Biochemist: The target is a bacterial DUF1883 domain-containing protein.

Target sequence: MNFLHYELRLKKGDVVEVKIDKQANVQLLDEISFTNYKKGKKYSSIGGLSKDLLVKLTSPYKGLWHLVVDLGGHAGTVKASVQVNKG

Starting nanobody, numbered sequentially: QVQLQESGGGLVAAGGSLRLSCAASGNIRNINEMGWYRQAPGKERELVASIGSLGSTNYADSVKGRFTISRDNAKNTVYLAMASLKPEDTAVYYCAARVIRRRGGTITLSMDFAYWGQGTQVTVSS

Predicted starting complex, target first:
Amino acid sequence: MNFLHYELRLKKGDVVEVKIDKQANVQLLDEISFTNYKKGKKYSSIGGLSKDLLVKLTSPYKGLWHLVVDLGGHAGTVKASVQVNKG
Amino acid sequence: QVQLQESGGGLVAAGGSLRLSCAASGNIRNINEMGWYRQAPGKERELVASIGSLGSTNYADSVKGRFTISRDNAKNTVYLAMASLKPEDTAVYYCAARVIRRRGGTITLSMDFAYWGQGTQVTVSS
């Protein structure tokens, strides 16, 4: 499955603002969850399917986080613009 | 513009080792991810391994435990250490880079790997 991916070093309370150009899954994944995401295994995330074009995701703890944007396996492309507001 | 230059390919016996290098030049601060893809005759190009700008790695199942991707930020170079090579690893190996666009404090992402090297042949003899 094709996806947009951006690595972010975040602290607790940092807010990731994502503007998308169409409905998409928008998620923050920690290292373990991102590994499982890529393998098609069960994982946890912050976020999910968004019909809103502006998505705000808050990091629950510090670490390396993976911002992932995908179309759930549907055809097409999506563009995403990302800004991080430090908490 | 990003330019990618591969090196380190060649002929090696089964069970042997090789180390591929990919040196990046140009507007390298926009690189989000670099990786190695391979294409064997008659097959589709497949991801072998990739590494993100903050060090996250990804490997194809067929190479886990045998291949290691790493990078040297001072040299803007990504390496693929290949051990326990098998005839099935025979392919042209391509370096590829995914970039971001920056406008002010905002980063724009694309799904495409925008830049590719010319490829380096790896041949593993039985």

Structural biologist: All structures and binding effects here are predictions from computer-modelled interfaces, not measurements.

Biochemist: What does Leu109Val + Ser110Trp do in the nanobody's CDR3?

Structural biologist: This candidate is a much better predicted binder and becomes the best design so far. Val109 loses leucine's contact with target Val82 but keeps Leu4, Tyr6 and the backbone hydrogen bond to Ala80. Ser110 only grazes target Leu4, whereas Trp110 lies against Lys79, plausibly covering the lysine's hydrocarbon stem. Neither replacement can be credited alone.

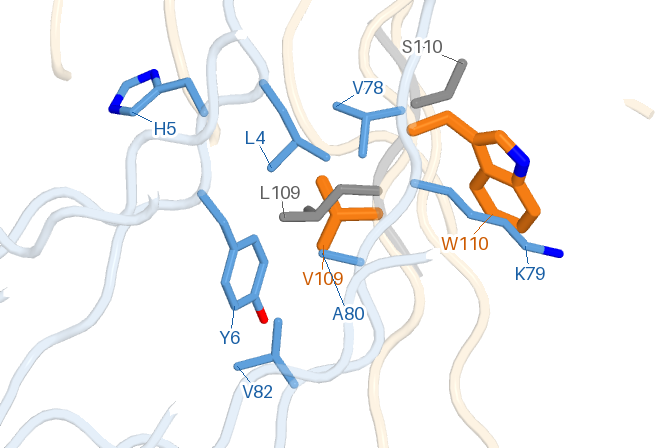
Leu109Val + Ser110Trp near target Leu4, Tyr6, Lys79 and Ala80, with old side chains gray, new ones orange and target residues blue. Here and below, any dashes link polar atoms that lie close in one sampled model; only those that persist from model to model count as bonds in the text.

Biochemist: And Ile107Leu, in the same loop?

Structural biologist: It ranks far lower. Leucine keeps isoleucine's contact with target Tyr6 and backbone bond to Val82, even adding packing against Val82. The contacts don't explain the drop, though a beta-branched residue may better suit this strand-like pairing.

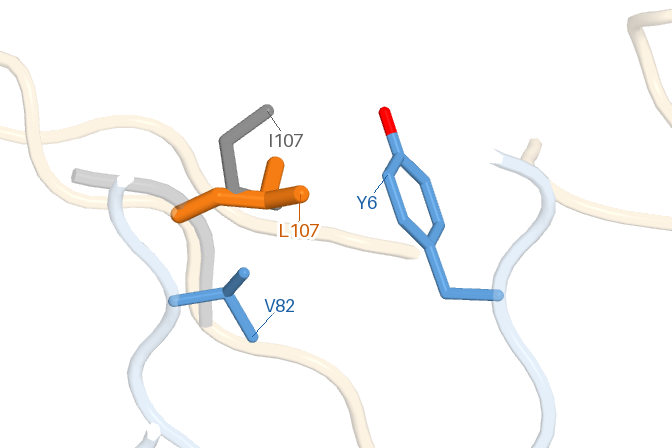
Ile107Leu beside target Tyr6 and Val82.

Biochemist: What about Met111Val in CDR3?

Structural biologist: That is predicted to be very damaging. Methionine nestles among target Asn2, Phe3, Leu4, Leu71, Thr77 and Val78, bonding to Val78 backbone to backbone. With valine, no reliable binding arrangement emerges; it may be too short for this site.

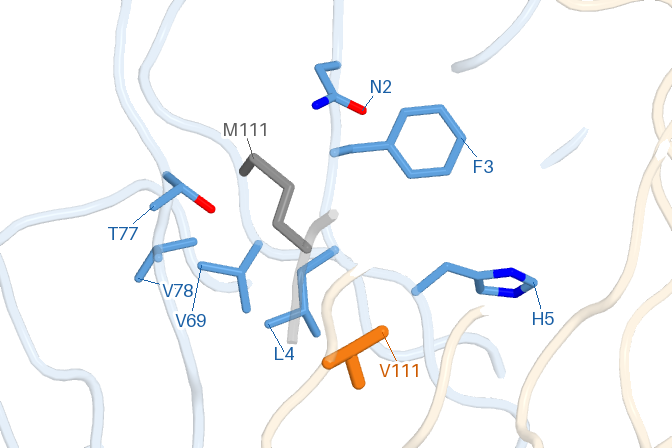
Met111Val overlaid on the earlier design's pose, near target Phe3, Leu4 and Val78.

Biochemist: Next door, Asp112Gln?

Structural biologist: It is computed to be favorable and is carried forward. Aspartate hydrogen-bonds to target Thr77, which glutamine only brushes, and binder Asn32 loses contact with target Tyr6. These losses don't explain a gain, though shedding the negative charge might help.

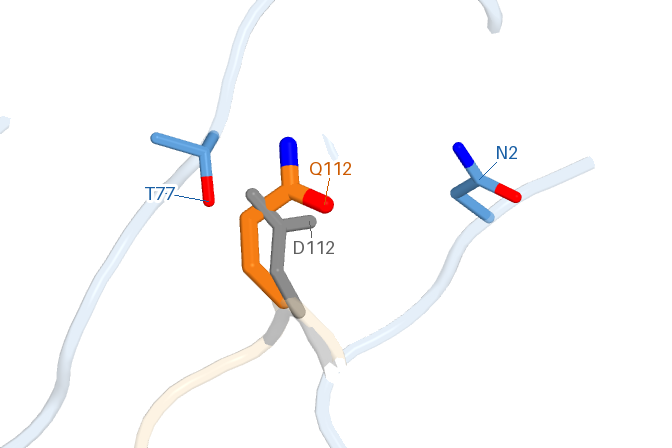
Asp112Gln near target Asn2 and Thr77.

Biochemist: Then Gln112Phe?

Structural biologist: Phenylalanine makes a much poorer predicted binder, so glutamine stays. The ring likewise just skims target Thr77. Among other shifts, binder Arg98 loses its hydrogen bond to the target's Phe3 backbone, and binder Met111 leaves Thr77. The bulk may unsettle its neighbors.

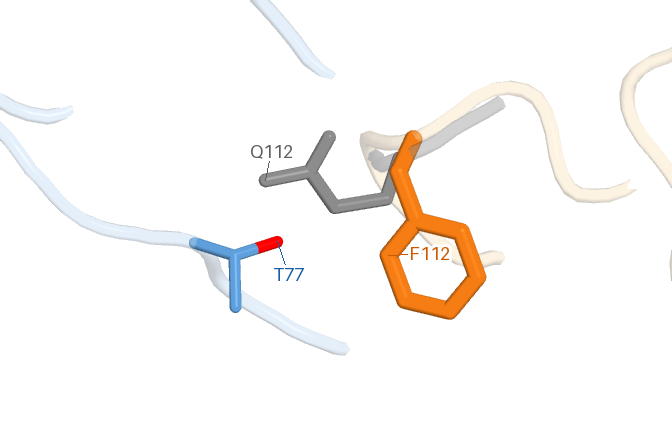
Gln112Phe beside target Thr77.

Biochemist: How does Asn32Arg fare in CDR1?

Structural biologist: It is expected to reduce affinity sharply. Asparagine hydrogen-bonds to the backbone of target His5, while arginine rests against Tyr6 instead. Binder Arg98 also loses its bond to target Phe3. A short polar side chain seems better placed to reach this strand's backbone.

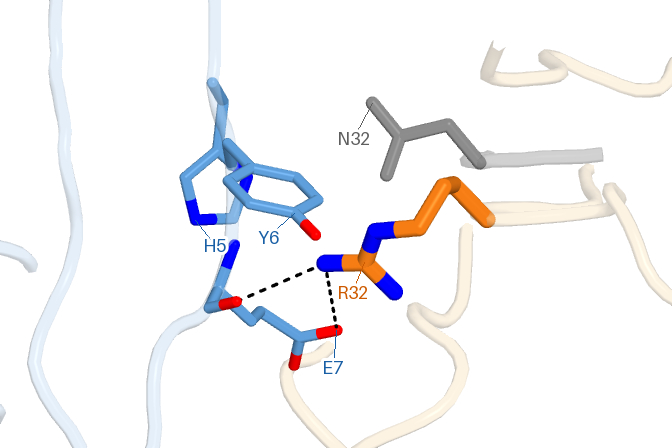
Asn32Arg near target His5, Tyr6 and Glu7.

Biochemist: Back in CDR3, Trp110Asp?

Structural biologist: This ranks far lower. Tryptophan's contact with target Lys79 disappears, and aspartate has only glancing contact with Ala80 and Ser81. Binder Met111 also loses its packing and backbone bond with target Val78. A broad ring apparently serves the lysine better than an opposite charge does.

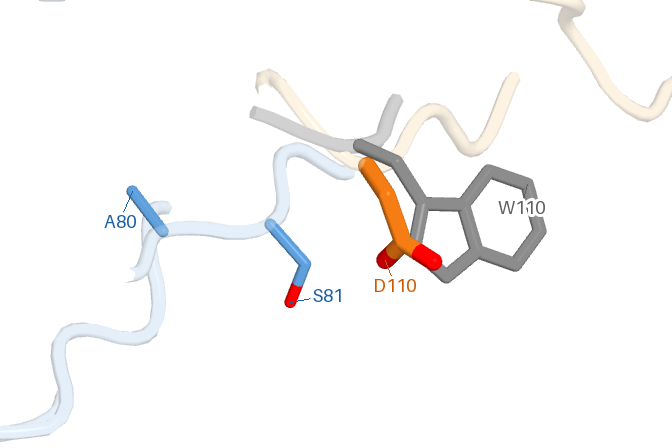
Trp110Asp near target Ala80 and Ser81, with the old binder overlaid on the new pose.

Biochemist: What happens with Leu54Ile in CDR2?

Structural biologist: The candidate is a poorer predicted binder. Both residues touch target Glu7 and Leu64 and hydrogen-bond to Glu7 through their backbone. Unchanged contacts leave the cause open, although branching nearer the backbone may fit less well.

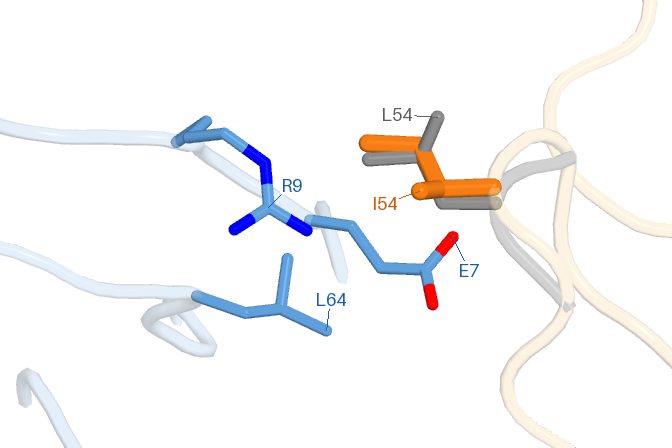
Leu54Ile near target Glu7, Arg9 and Leu64.

Biochemist: And Asn32Arg + Val109Lys?

Structural biologist: The pair is computed to be highly unfavorable, and the complex cannot be modelled with confidence. Lysine puts a charge where valine meets target Leu4 and Tyr6, which could be costly. But Asn32Arg, which gives up the bond to target His5, already ranks far lower alone, so lysine's share is unknown.

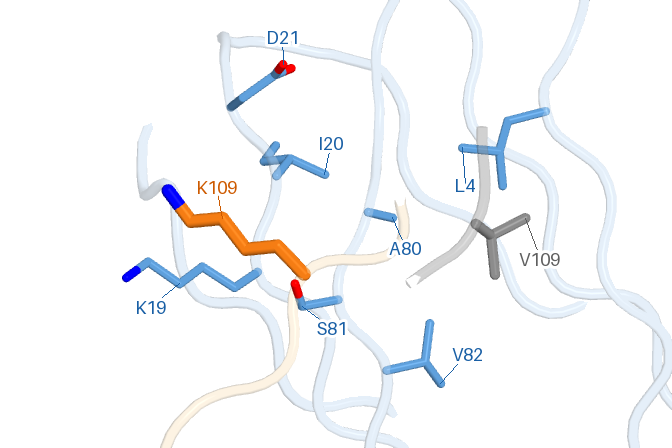
Val109Lys overlaid on the earlier design's pose, near target Leu4, Ala80 and Val82.

Biochemist: What about Met111Leu?

Structural biologist: A large loss of affinity is predicted, and the nanobody sits differently. Leucine keeps contact with target Leu4 but otherwise meets Tyr6, Leu67 and Ala80 through Val82, its backbone bond moving from Val78 to Ala80. Together with valine's result, this suggests the original site favors methionine's flexible, unbranched chain.

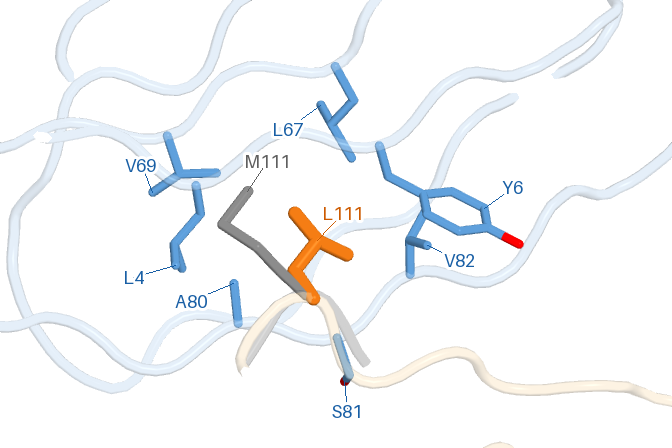
Met111Leu near target Leu4, Tyr6, Ala80 and Val82, with the old binder overlaid on the new pose.

Biochemist: In CDR2, Leu54Phe + Asn58Gly?

Structural biologist: That combination ranks lower. Phe54 holds on to target Glu7 but loses Leu64, and Gly58 gives up asparagine's contact with Lys38 on a target helix. Binder Ser56 also loses its backbone bond to Glu7. Either replacement could be responsible.

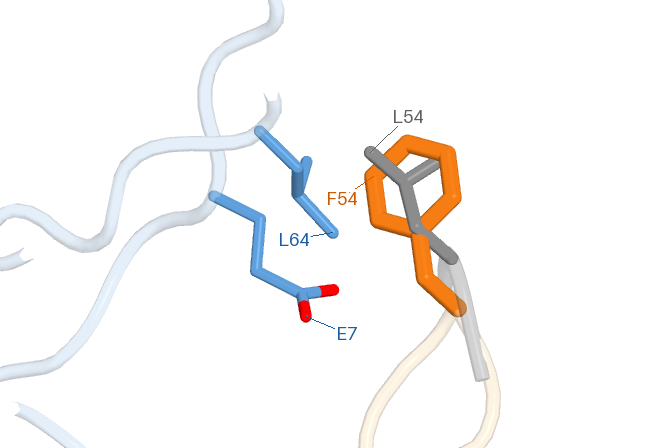
Leu54Phe beside target Glu7 and Leu64.

Biochemist: And Ser53Arg, also in CDR2?

Structural biologist: It is expected to enhance affinity and joins the best design so far. Arginine keeps serine's backbone bond to target Glu7, adds a hydrogen bond to Glu7's own backbone and leans against Tyr6. Binder Gly55 now bonds to Glu7 too. Arginine's length and hydrogen-bonding tip probably let it engage both target residues.

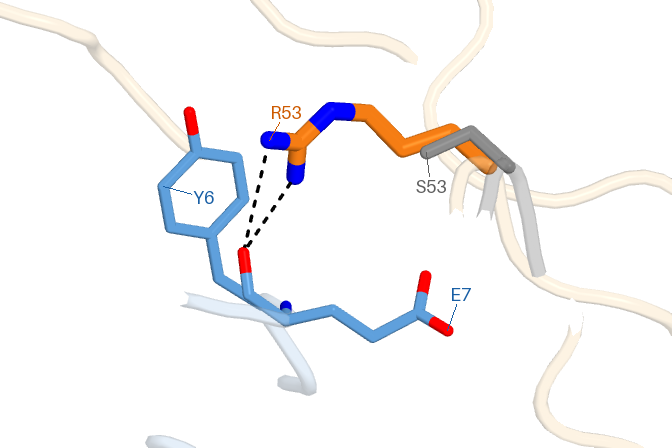
Ser53Arg beside target Tyr6 and Glu7.

Biochemist: With that in place, Leu54Asp?

Structural biologist: It is predicted to be severely damaging. Aspartate loses leucine's contact with target Leu64 and backbone bond to Glu7, and sets a negative charge beside that glutamate. Binder Arg53 loses its hold on Tyr6 and Glu7 as well. Charge repulsion is a likely cause.

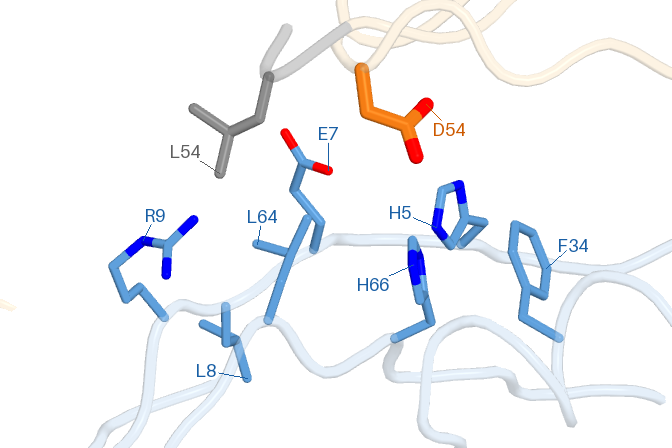
Leu54Asp near target Glu7, Arg9 and Leu64.

Biochemist: How about Arg53Tyr?

Structural biologist: Tyrosine gives a poorer predicted binder. Its backbone still bonds to target Glu7, but arginine's Tyr6 contact and extra bond to the Glu7 backbone are gone. Size alone seems insufficient.

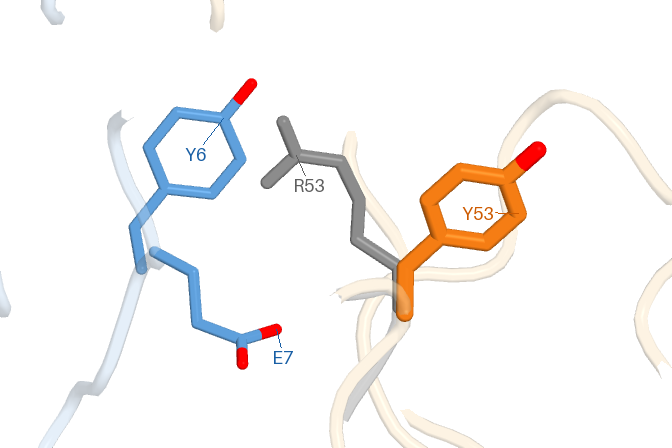
Arg53Tyr beside target Tyr6 and Glu7.

Biochemist: And Arg53Gln?

Structural biologist: It also ranks below arginine, losing the same interactions with target Tyr6 and Glu7. Glutamine can donate hydrogen bonds, but like serine and tyrosine it is uncharged, so arginine's charge may matter along with its reach.

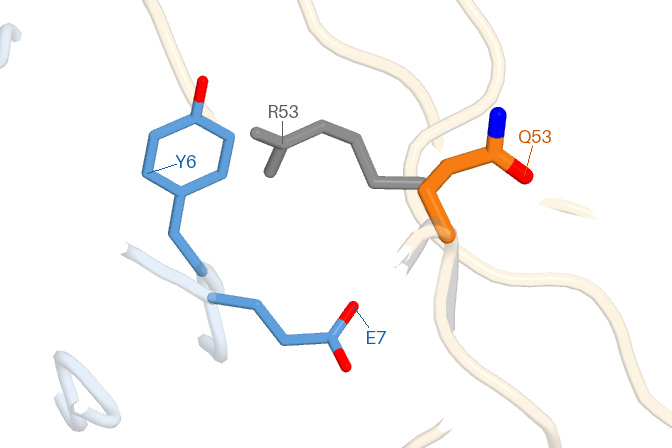
Arg53Gln beside target Tyr6 and Glu7.

Biochemist: What does Arg98Met + Met111Trp do in CDR3?

Structural biologist: Together they are computed to be strongly unfavorable. Met98 lacks arginine's bond to the target's Phe3 backbone and finds no lasting contact. Trp111 touches the same target residues as methionine but loses the backbone bond to Val78. Both losses could contribute, and their effects can't be separated.

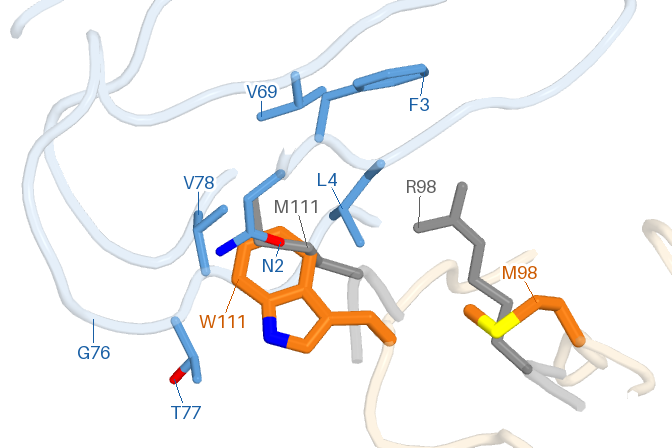
Arg98Met + Met111Trp near target Asn2, Phe3, Leu4 and Val78.

Biochemist: And Gly52Lys in CDR2?

Structural biologist: It ranks far lower. Glycine makes scant contact with target Glu7, whereas lysine touches and hydrogen-bonds to His5. However, binder Ser56 loses its packing against target Glu7, Arg98 its bond to Phe3, and Thr106 its contact with Ser81. Making room for lysine may displace them.

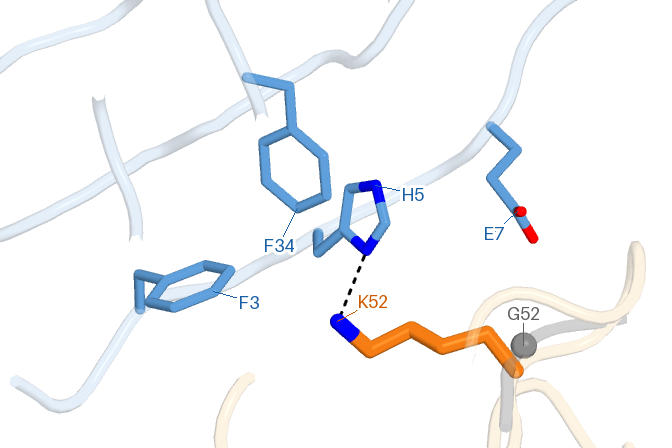
Gly52Lys near target His5, Glu7 and Phe34.

Biochemist: What about Leu54Val?

Structural biologist: Affinity is expected to fall. Valine keeps leucine's contacts with target Glu7 and Leu64, though binder Ser56 no longer rests against Glu7. As with isoleucine, a beta-branched shape seems to suit this spot less well.

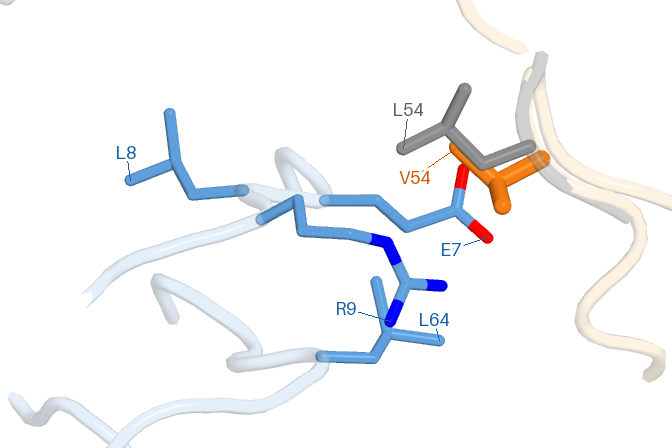
Leu54Val near target Glu7, Leu8 and Leu64.

Biochemist: And Gly52Phe?

Structural biologist: This is a poorer predicted binder. The ring reaches target His5 and Phe34, which glycine does not, but binder Gly55 loses its bond to Glu7 and Ser56 its packing there. As with lysine, the added bulk seems to loosen CDR2's hold on that glutamate.

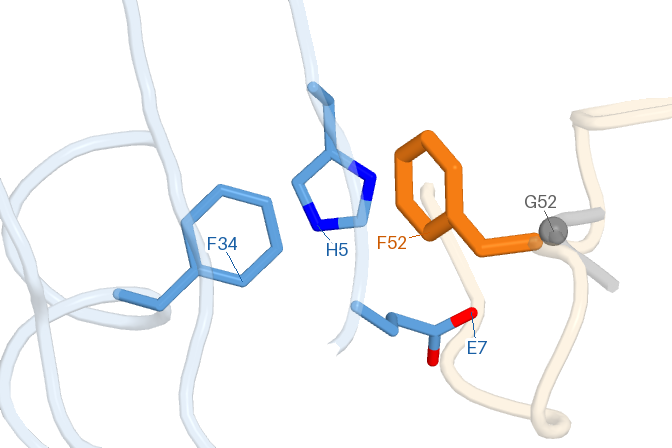
Gly52Phe near target His5, Glu7 and Phe34.

Biochemist: Which design comes out best overall?

Structural biologist: The one carrying Ser53Arg + Leu109Val + Ser110Trp + Asp112Gln. It ranks far above the start, and its interface is modelled with confidence.

Its sequence is: QVQLQESGGGLVAAGGSLRLSCAASGNIRNINEMGWYRQAPGKERELVASIGRLGSTNYADSVKGRFTISRDNAKNTVYLAMASLKPEDTAVYYCAARVIRRRGGTITVWMQFAYWGQGTQVTVSS

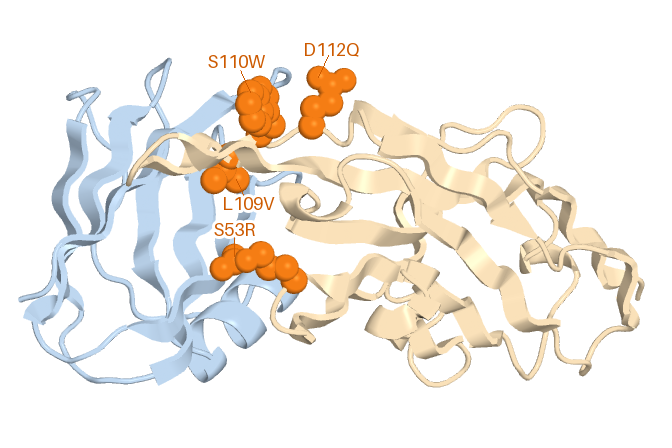
The final complex, with the target pale blue, the binder pale orange and side chains that differ from the start as orange spheres.

Biochemist: So what does this target want from a binder?

Structural biologist: The predictions favor a CDR3 that pairs backbone to backbone with target Val78, Ala80 and Val82 while covering Leu4 and Tyr6 with hydrophobic side chains. In the binder, that means isoleucine at 107, valine at 109 together with tryptophan at 110 against target Lys79, and flexible methionine at 111. Glutamine is preferred to aspartate or phenylalanine at 112.

They also favor a CDR2 gathered around target Glu7, with glycine at 52, arginine at 53 and leucine at 54. Binder Asn32 and Arg98 add hydrogen bonds to the target's backbone at His5 and Phe3.

The replacements to avoid, by these predictions, are bulky residues at 52, arginine at 32, aspartate at 54 or 110, and even similar hydrophobic residues at 54, 107 and 111. New contacts often fail to help when existing backbone hydrogen bonds are lost along the way.